User: What surface does this antibody Fv cover on its target, a two-component system response regulator from Oxalobacteraceae?

The target, possibly a single domain, is: MSDLQKIQILLAEDTQSDAEATLLALKEVGLASNVVWVKDGQEVLDYVFCTGPFIGRVGGVPTLIMLDLKMPKVNGLDVLKILKTTEKTRFIPIIMLTSSAEEPDITYCYEYGVNNYIVKPVLPVKFAEEVSRAGFYWNLLNRSPAMA

The starting Fv is: VH: DVQLQESGPSLVKPSQTLSLTCSVTGDSVTESVISWIRKFPGNRLEYMGYVKYDDEPYYNPSLKSRISITRDTSKNQYYLDLNSVTTEDTATYYCANYNNEYWGQGTLVTVSA VL: DIVLTQSPATLSVTPGNSVSLSCRASQSDQVPVHWYQQKSHESPRLLIKYNFLPESGIPSRFRGRGRGTRFRLSINSVETEDFGMYFCQQITRNPLTFGGGTKLEIK

Modelled complex:
């Protein structure tokens, strides 16, 4: 089936080497066909809300956001709060990317209902585990109110 | 940082075309999205439209075919034309970059016989 | 079009007191708002993005909140420099629209 061709992943990662490693991991699990890579939290918001450089974009909301916790301009926690308190975007699945499992701000993410995270570097096996759980329910996610 | 400045006539007669220029300067002037916004005497703000690099402009439907927004990339200038003006088009006209972080000073245009 | 209704139209306050300005959207499902301040003879100044995120350099006495159709801008301990017009803007549906504004003036 071509369900993987419908998946739009938004990858927010400010470090090129981390982004390239994540993109490779996505390719190895067959999810790299439609990935948009942005480099800071403002670009995430601009892409999702179709503002700034993305004004006029008509592609709908992403099916999954991979969101670096630490980013310039607008950090990952503020992005998360904005997305989870906005009706259009609050149902988008979000996987947080962090440099350490001991990062204190991870527990703050749970307050917004986000409990999926990956400690960088993103490895294909670890990502496949997280995506298999979420991807196993892609039809259910596609029926959610957040699907455009 | 980016700086914007509007220029053009301050008085236009009814039925004529209002023409304004937004000049953009600063550290990086590429990739600009420029919006035109006007403020009426009663403090109402109206988003008029935008143009971005390589895309067709967006126009507020309330202005229909009266509005044209164009650019000259070699000069980093953006142009607003509003046709068939009436006294109801009297306003302060602003240009702003994307996300409205930087605004020009604004220019008052009065439409009067 | 999404209509933003701001209230009150005019708000008189003694410096040192706190105020809250209201903005209500005609539809609930797609509207984070930005807040702008405009002082006399100046261009609008972006204060708060996406309901609550302050722009760089904005004093901490300005705080935004909102969810659904209801949005508020609070100013704790108003200073004389704060008077002027305040506008909310919705940013998600073309045409982008502004509220009618609240004039904050010294009592």
């Amino acid at each position: 089936m071509s369900d993987l061709q419908k998946i739009q992943i938004l990858l927010a990662e400010d470090t090129q080497s981390d982004a390239e490693a994540t993109l490779l991991a996505l390719k190895e699990v067959g999810l790299a066909s439609n990935v948009v890579w942005v480099k800071d939290g403002q670009e995430v918001l601009d892409y999702v809300f179709c503002t700034g450089p993305f004004i006029g974009r008509v592609g709908g909301v992403p099916t999954l956001i991979m969101l670096d916790l630490k980013m310039p301009k607008v950090n990952g926690l503020d992005v998360l709060k904005i997305l989870k308190t906005t009706e259009k975007t609050r149902f988008i699945p979000i996987i947080m990317l962090t440099s350490s499992a001991e990062e204190p701000d991870i527990t703050y993410c749970y307050e917004y209902g986000v409990n999926n995270y990956i400690v960088k570097p993103v490895l294909p096996v670890k990502f496949a585990e997280e995506v298999s759980r979420a991807g196993f329910y892609w039809n259910l996610l596609n029926r959610s109110p957040a699907m455009a | 940082d980016v700086q914007l400045q509007e220029s053009g006539p301050s008085l236009v007669k009814p039925s004529q075309t209002l023409s304004l220029t937004c000049s953009v300067t600063g550290d990086s002037v590429t990739e600009s999205v420029i919006s035109w916004i006007r403020k009426f005497p009663g403090n109402r703000l109206e988003y008029m439209g935008y143009v971005k690099y390589d895309d067709e402009p967006y126009y507020n439907p309330s202005l229909k075919s009266r509005i044209s927004i164009t650019r000259d990339t070699s000069k980093n200038q953006y142009y607003l034309d509003l046709n068939s003006v009436t006294t109801e088009d009297t306003a302060t006209y602003y240009c702003a970059n994307y996300n409205n972080e930087y605004w020009g000073q604004g220019t008052l245009v009065t439409v009067s016989a | 079009d999404i209509v933003l209704t701001q209230s009150p139209a005019t708000l008189s306050v003694t410096p040192g007191n706190s105020v809250s300005l209201s903005c209500r959207a005609s539809q609930s499902d797609q509207v984070p708002v930005h807040w702008y301040q405009q002082k006399s003879h100046e261009s609008p100044r972006l204060l708060i993005k996406y309901n609550f995120l302050p722009e760089s350099g904005i004093p901490s006495r300005f705080r935004g909140r909102g969810r659904g159709t209801r949005f508020r801008l609070s100013i704790n301990s108003v200073e004389t420099e704060d008077f002027g017009m305040y506008f909310c803007q919705q940013i998600t549906r073309n045409p982008l629209t502004f509220g009618g504004g609240t004039k904050l003036e010294i009592k």

Expert: It covers a helical patch including Gln42, Leu45, Phe49, Lys81 and Ile82, and an adjoining loop from Thr51 to Ile55. The light chain (LC) lies mainly over the helices, the heavy chain (HC) over the loop. All structures and binding effects here are computed, not observed. Numbering is sequential along each chain, and residues without an HC or LC label are the target's.

User: What does LC F52W do?

Expert: It outperforms the starting design in silico and becomes the incumbent, the best design so far. In CDR-L2, LC Phe52 rests against Lys81 alone, while tryptophan also reaches Asp78 and Ile82, so broader helix coverage probably helps. LC Gln30 also gains contact with Glu87 and a backbone hydrogen bond with Lys88.

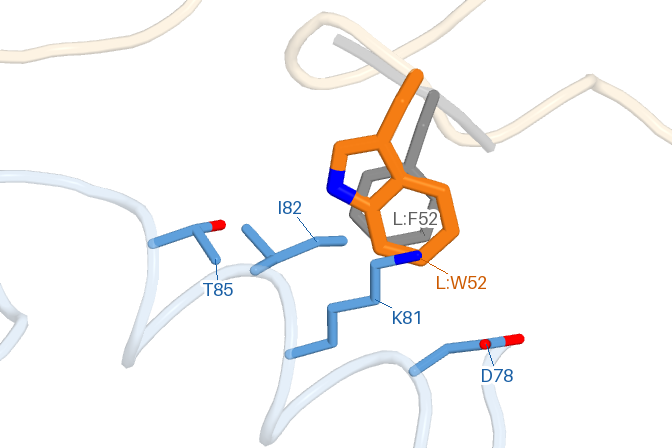
LC F52W beside Asp78, Lys81, Ile82 and Thr85, with the old side chain gray, the new one orange and target residues blue. Throughout, dashed lines are the polar contacts of just the one model drawn; the description keeps to bonds found in a majority of the models.

User: And HC Y50F with LC Y50S?

Expert: This mutant underperforms the incumbent badly in silico, with no reliable binding pose. HC Tyr50 normally touches Ile55, while LC Tyr50 hydrogen-bonds to Gln42 and lies against Leu45, Phe49 and Ile82. Serine is probably too small to replace that ring, though neither mutation is isolated.

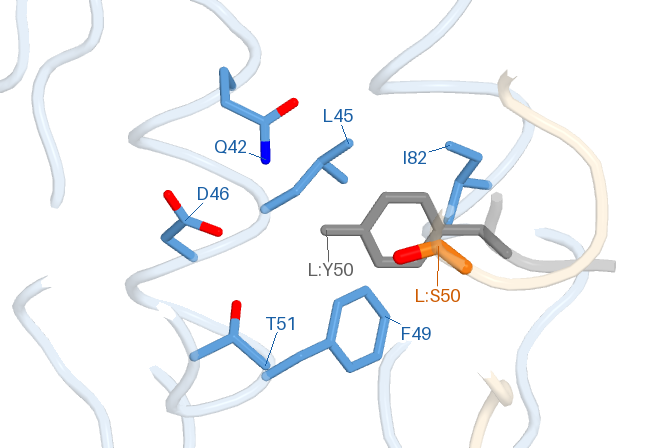
LC Y50S near Gln42, Leu45, Phe49 and Ile82.

User: How about HC N99F with LC V31I/K49I/Y50L?

Expert: It underperforms severely in silico and cannot be placed confidently. The new hydrophobic side chains cannot make the incumbent's hydrogen bonds from HC Asn99 to Asp46, or from LC Lys49 and LC Tyr50 to Gln42. LC Val31, against Phe49 and Lys88, also grows, so the cause may be shared.

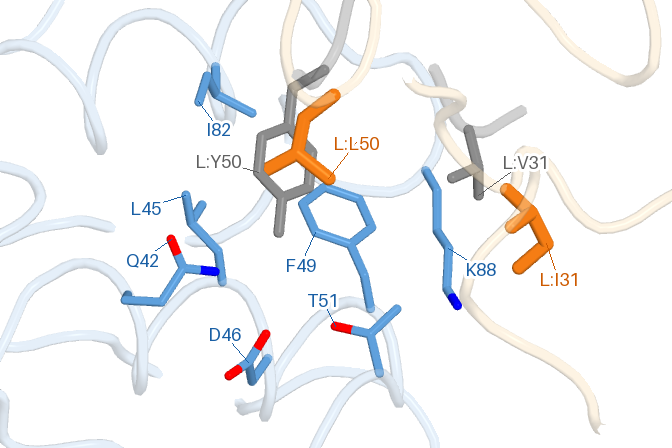
LC V31I/Y50L near Gln42, Leu45, Phe49, Ile82 and Lys88.

User: What about HC Y50F with LC T92L?

Expert: In silico, it underperforms by a wide margin. HC Phe50 keeps the contact with Ile55, and HC Tyr58 gains one with Gly56. However, LC Leu92 only grazes Phe49 and Lys88, where threonine sits against Phe49, and LC Gln30 loses its hold on Lys88. Either mutation could be responsible.

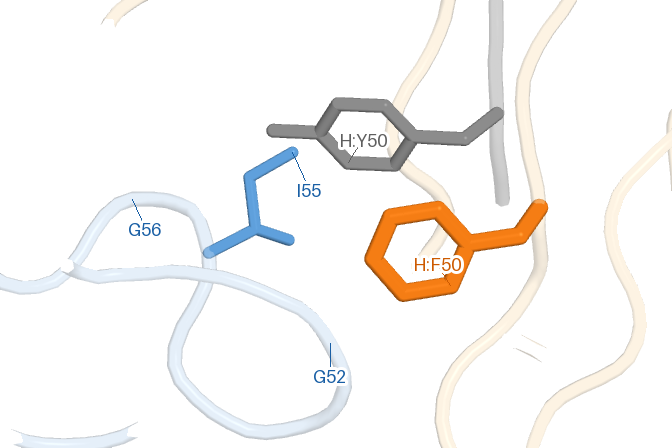
HC Y50F beside Gly52, Ile55 and Gly56.

User: How does HC Y50D with LC Y50L fare?

Expert: It underperforms heavily in silico, leaving the pose uncertain. Aspartate puts a charge where a ring meets hydrophobic Ile55, and leucine cannot hydrogen-bond to Gln42. Both changes could plausibly hurt.

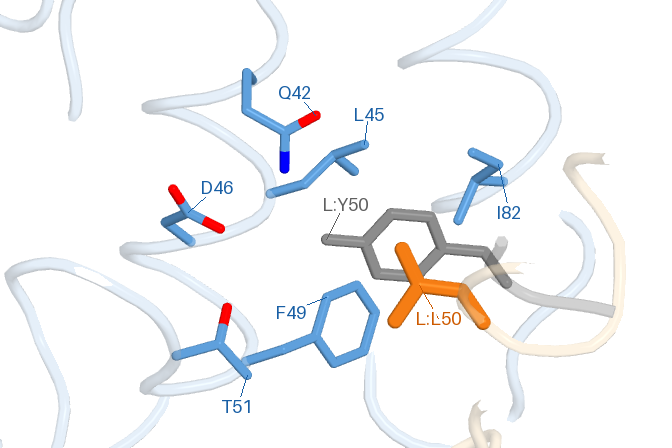
LC Y50L near Gln42, Leu45, Phe49 and Ile82.

User: What happens with HC K52W?

Expert: The mutant underperforms sharply in silico. In CDR-H2, HC Lys52 touches Ile55 and hydrogen-bonds to its backbone; tryptophan lies against Gly52 and Pro53 instead. HC Tyr58 picks up Ile55, but LC Lys49 loses its bond to Gln42. This loop seems to suit a slender, flexible donor better than a bulky ring.

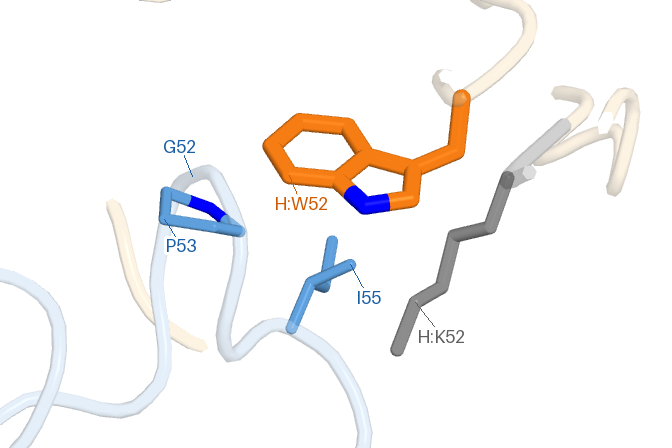
HC K52W beside Gly52, Pro53 and Ile55.

User: And LC I91Y?

Expert: It matches the incumbent in silico and is not adopted. In CDR-L3, isoleucine only brushes Thr51, whereas tyrosine settles against Thr51 and Phe49, and LC Val31 gains Thr86. Meanwhile HC Lys52 loses packing against Ile55, and LC Thr92 against Phe49, perhaps cancelling the gains.

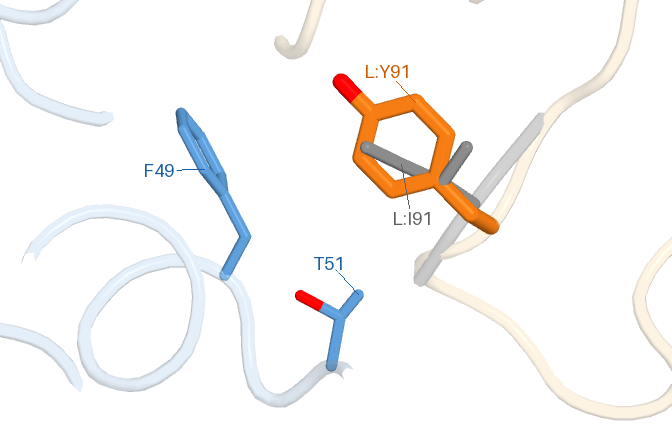
LC I91Y beside Phe49 and Thr51.

User: What comes of HC Y98S with LC Q30G?

Expert: The pair outperforms the incumbent in silico and replaces it. In CDR-H3, HC Ser98 keeps tyrosine's contact with Gly52 but not Pro53. In CDR-L1, LC Gly30 gives up packing against Glu87 and Lys88 but retains the backbone bond with Lys88, which needs no side chain. Fewer contacts do not explain the gain; smaller residues may relieve crowding, but neither earns credit alone.

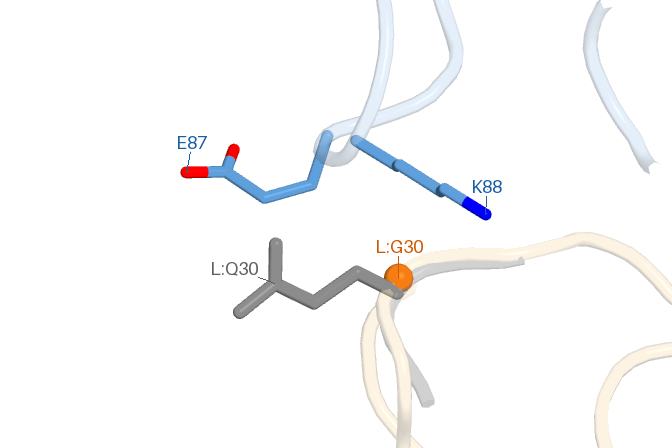
LC Q30G beside Glu87 and Lys88.

User: How about HC E101D with LC D29N?

Expert: They finish about level in silico, so the incumbent stays. HC position 101 has no lasting target contact either way, and LC position 29 still just skims Lys88. HC Asn99 loses its bonds to Asp46 and the Gly52 backbone, suggesting these are not essential.

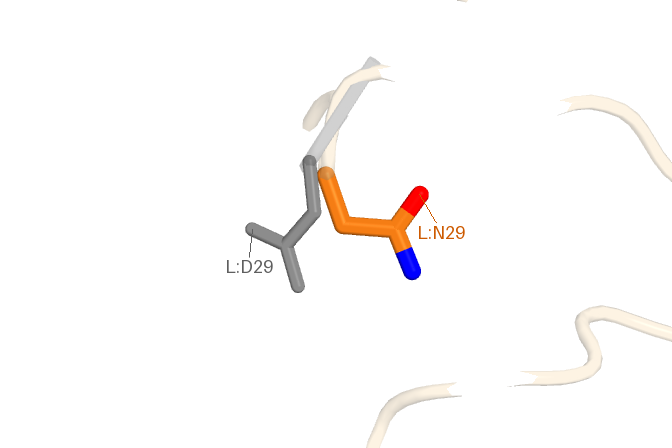
LC D29N, with no target residue close enough to be drawn.

User: What about HC S98R/N99V with LC Y50R/N94F?

Expert: This combination greatly underperforms in silico and yields no trustworthy pose. It puts a long side chain beside Gly52, removes the hydrogen-bonding group of HC Asn99, and brings a charge to the hydrophobic Leu45, Phe49 and Ile82. LC Asn94 has no stable contact to lose. The effects cannot be separated.

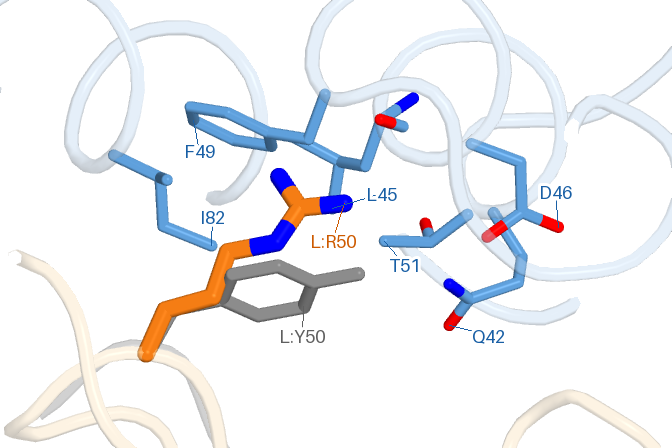
LC Y50R, overlaid on the earlier design's pose, near Gln42, Leu45, Phe49 and Ile82.

User: And HC S98F?

Expert: It underperforms in silico. Like serine, phenylalanine touches Gly52, but HC Val33 loses Ile55 and HC Asn99 loses its bond to the Gly52 backbone. A ring here may disturb how neighboring residues meet the loop.

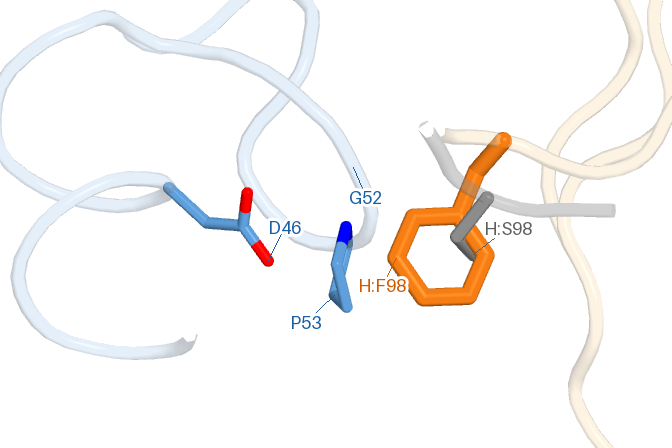
HC S98F near Asp46, Gly52 and Pro53.

User: What does LC Y50L do alone?

Expert: By itself it underperforms drastically in silico. Leucine keeps Leu45 and Phe49 but loses Ile82 and the bond to Gln42. LC Pro32 also parts from Phe49, and LC Leu53 from Asp78. Hydrophobicity alone seems insufficient without tyrosine's reach and hydroxyl, which may partly explain the earlier mutants carrying this change.

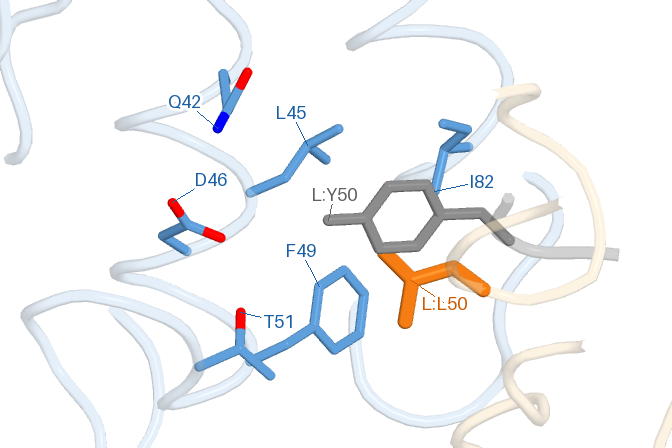
LC Y50L beside Gln42, Leu45, Phe49 and Ile82.

User: How does HC K52V with LC P32S fare?

Expert: In silico it underperforms by far, with no dependable pose. Valine's side chain cannot donate lysine's hydrogen bond to the Ile55 backbone, and serine replaces the rigid proline ring lying against Phe49 and Thr86. Either loss could matter.

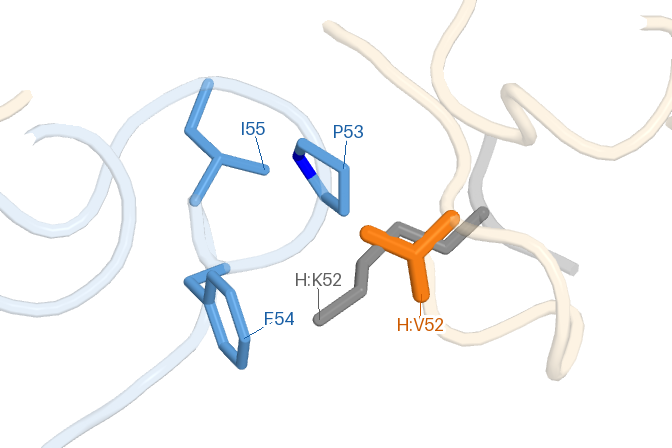
HC K52V near Pro53, Phe54 and Ile55.

User: What about LC Y50F/L96W?

Expert: It too underperforms strongly in silico. LC Phe50 preserves the packing against Leu45, Phe49 and Ile82 but cannot bond to Gln42. LC Trp96 presses against Thr51 and Ile55, where leucine only grazes Ile55. LC Gly30 loses its bond with Lys88, and LC Val31 loses Phe49 and Lys88. The missing hydroxyl, the added bulk or both may be responsible.

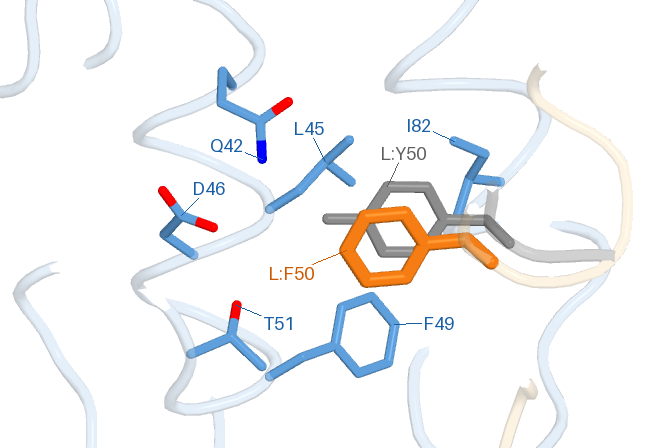
LC Y50F beside Gln42, Leu45, Phe49 and Ile82.

User: And LC N94P?

Expert: The result is essentially a tie in silico, and the incumbent stands. Neither asparagine nor proline makes persistent target contact at this CDR-L3 position.

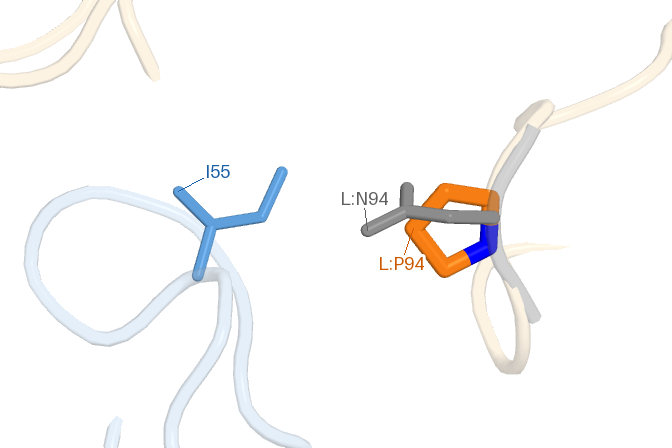
LC N94P near Ile55.

User: What happens with HC N100L and LC T92N/N94P/P95L?

Expert: This mutant outperforms in silico and becomes the incumbent. None of the replaced residues has a steady target contact. Now LC Asn92 brushes Lys88 and LC Pro94 brushes Ile55 and Gly56, while HC Leu100 and LC Leu95 still make none. HC Ser98 gains Pro53 and LC Leu96 settles against Ile55, suggesting an indirect benefit through loop shape. LC N94P is neutral alone, and no single mutation can be credited.

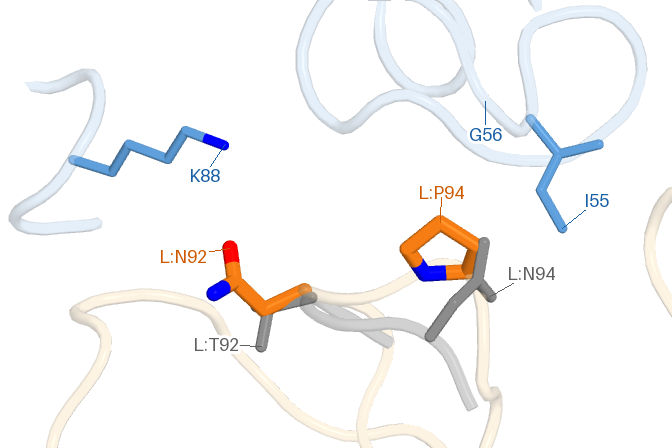
LC T92N/N94P near Ile55, Gly56 and Lys88.

User: Which design is best overall?

Expert: That one, carrying HC Y98S/N100L and LC Q30G/F52W/T92N/N94P/P95L. It far outperforms the start in silico and has a confidently predicted interface, though real binding is unknown.

Its sequence is: VH: DVQLQESGPSLVKPSQTLSLTCSVTGDSVTESVISWIRKFPGNRLEYMGYVKYDDEPYYNPSLKSRISITRDTSKNQYYLDLNSVTTEDTATYYCANSNLEYWGQGTLVTVSA VL: DIVLTQSPATLSVTPGNSVSLSCRASQSDGVPVHWYQQKSHESPRLLIKYNWLPESGIPSRFRGRGRGTRFRLSINSVETEDFGMYFCQQINRPLLTFGGGTKLEIK

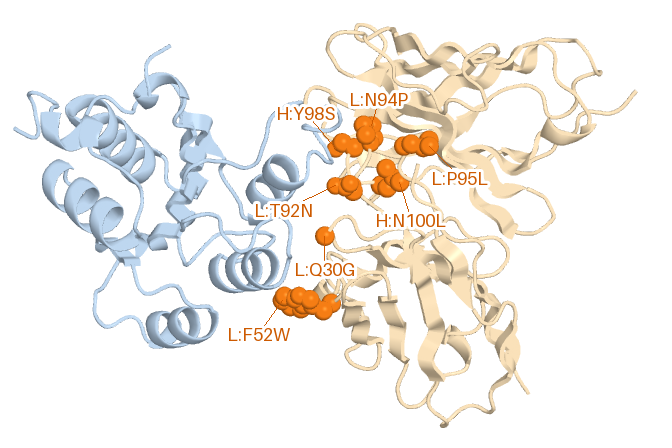
The final complex, with the target pale blue, the binder pale orange and side chains that differ from the start as orange spheres.

User: What does this target want from a binder?

Expert: On the helices, the predictions favor tyrosine at LC position 50, covering Leu45, Phe49 and Ile82 while bonding to Gln42 alongside LC Lys49. They also favor a broad aromatic, LC Trp52, across Asp78, Lys81 and Ile82. LC Val31 and LC Pro32 add nonpolar contact with Phe49, and LC Gly30 meets Lys88 through its backbone.

At the target's loop, they favor a flexible donor, HC Lys52, for the Ile55 backbone, and a small residue at HC position 98 beside Gly52. HC Val33, HC Tyr50 and LC Leu96 supply hydrophobic packing around Ile55.

They argue against replacing LC Tyr50 or HC Lys52, and against placing a ring at HC position 98. Extra contact alone does not ensure better predicted binding, especially when it costs neighboring interactions.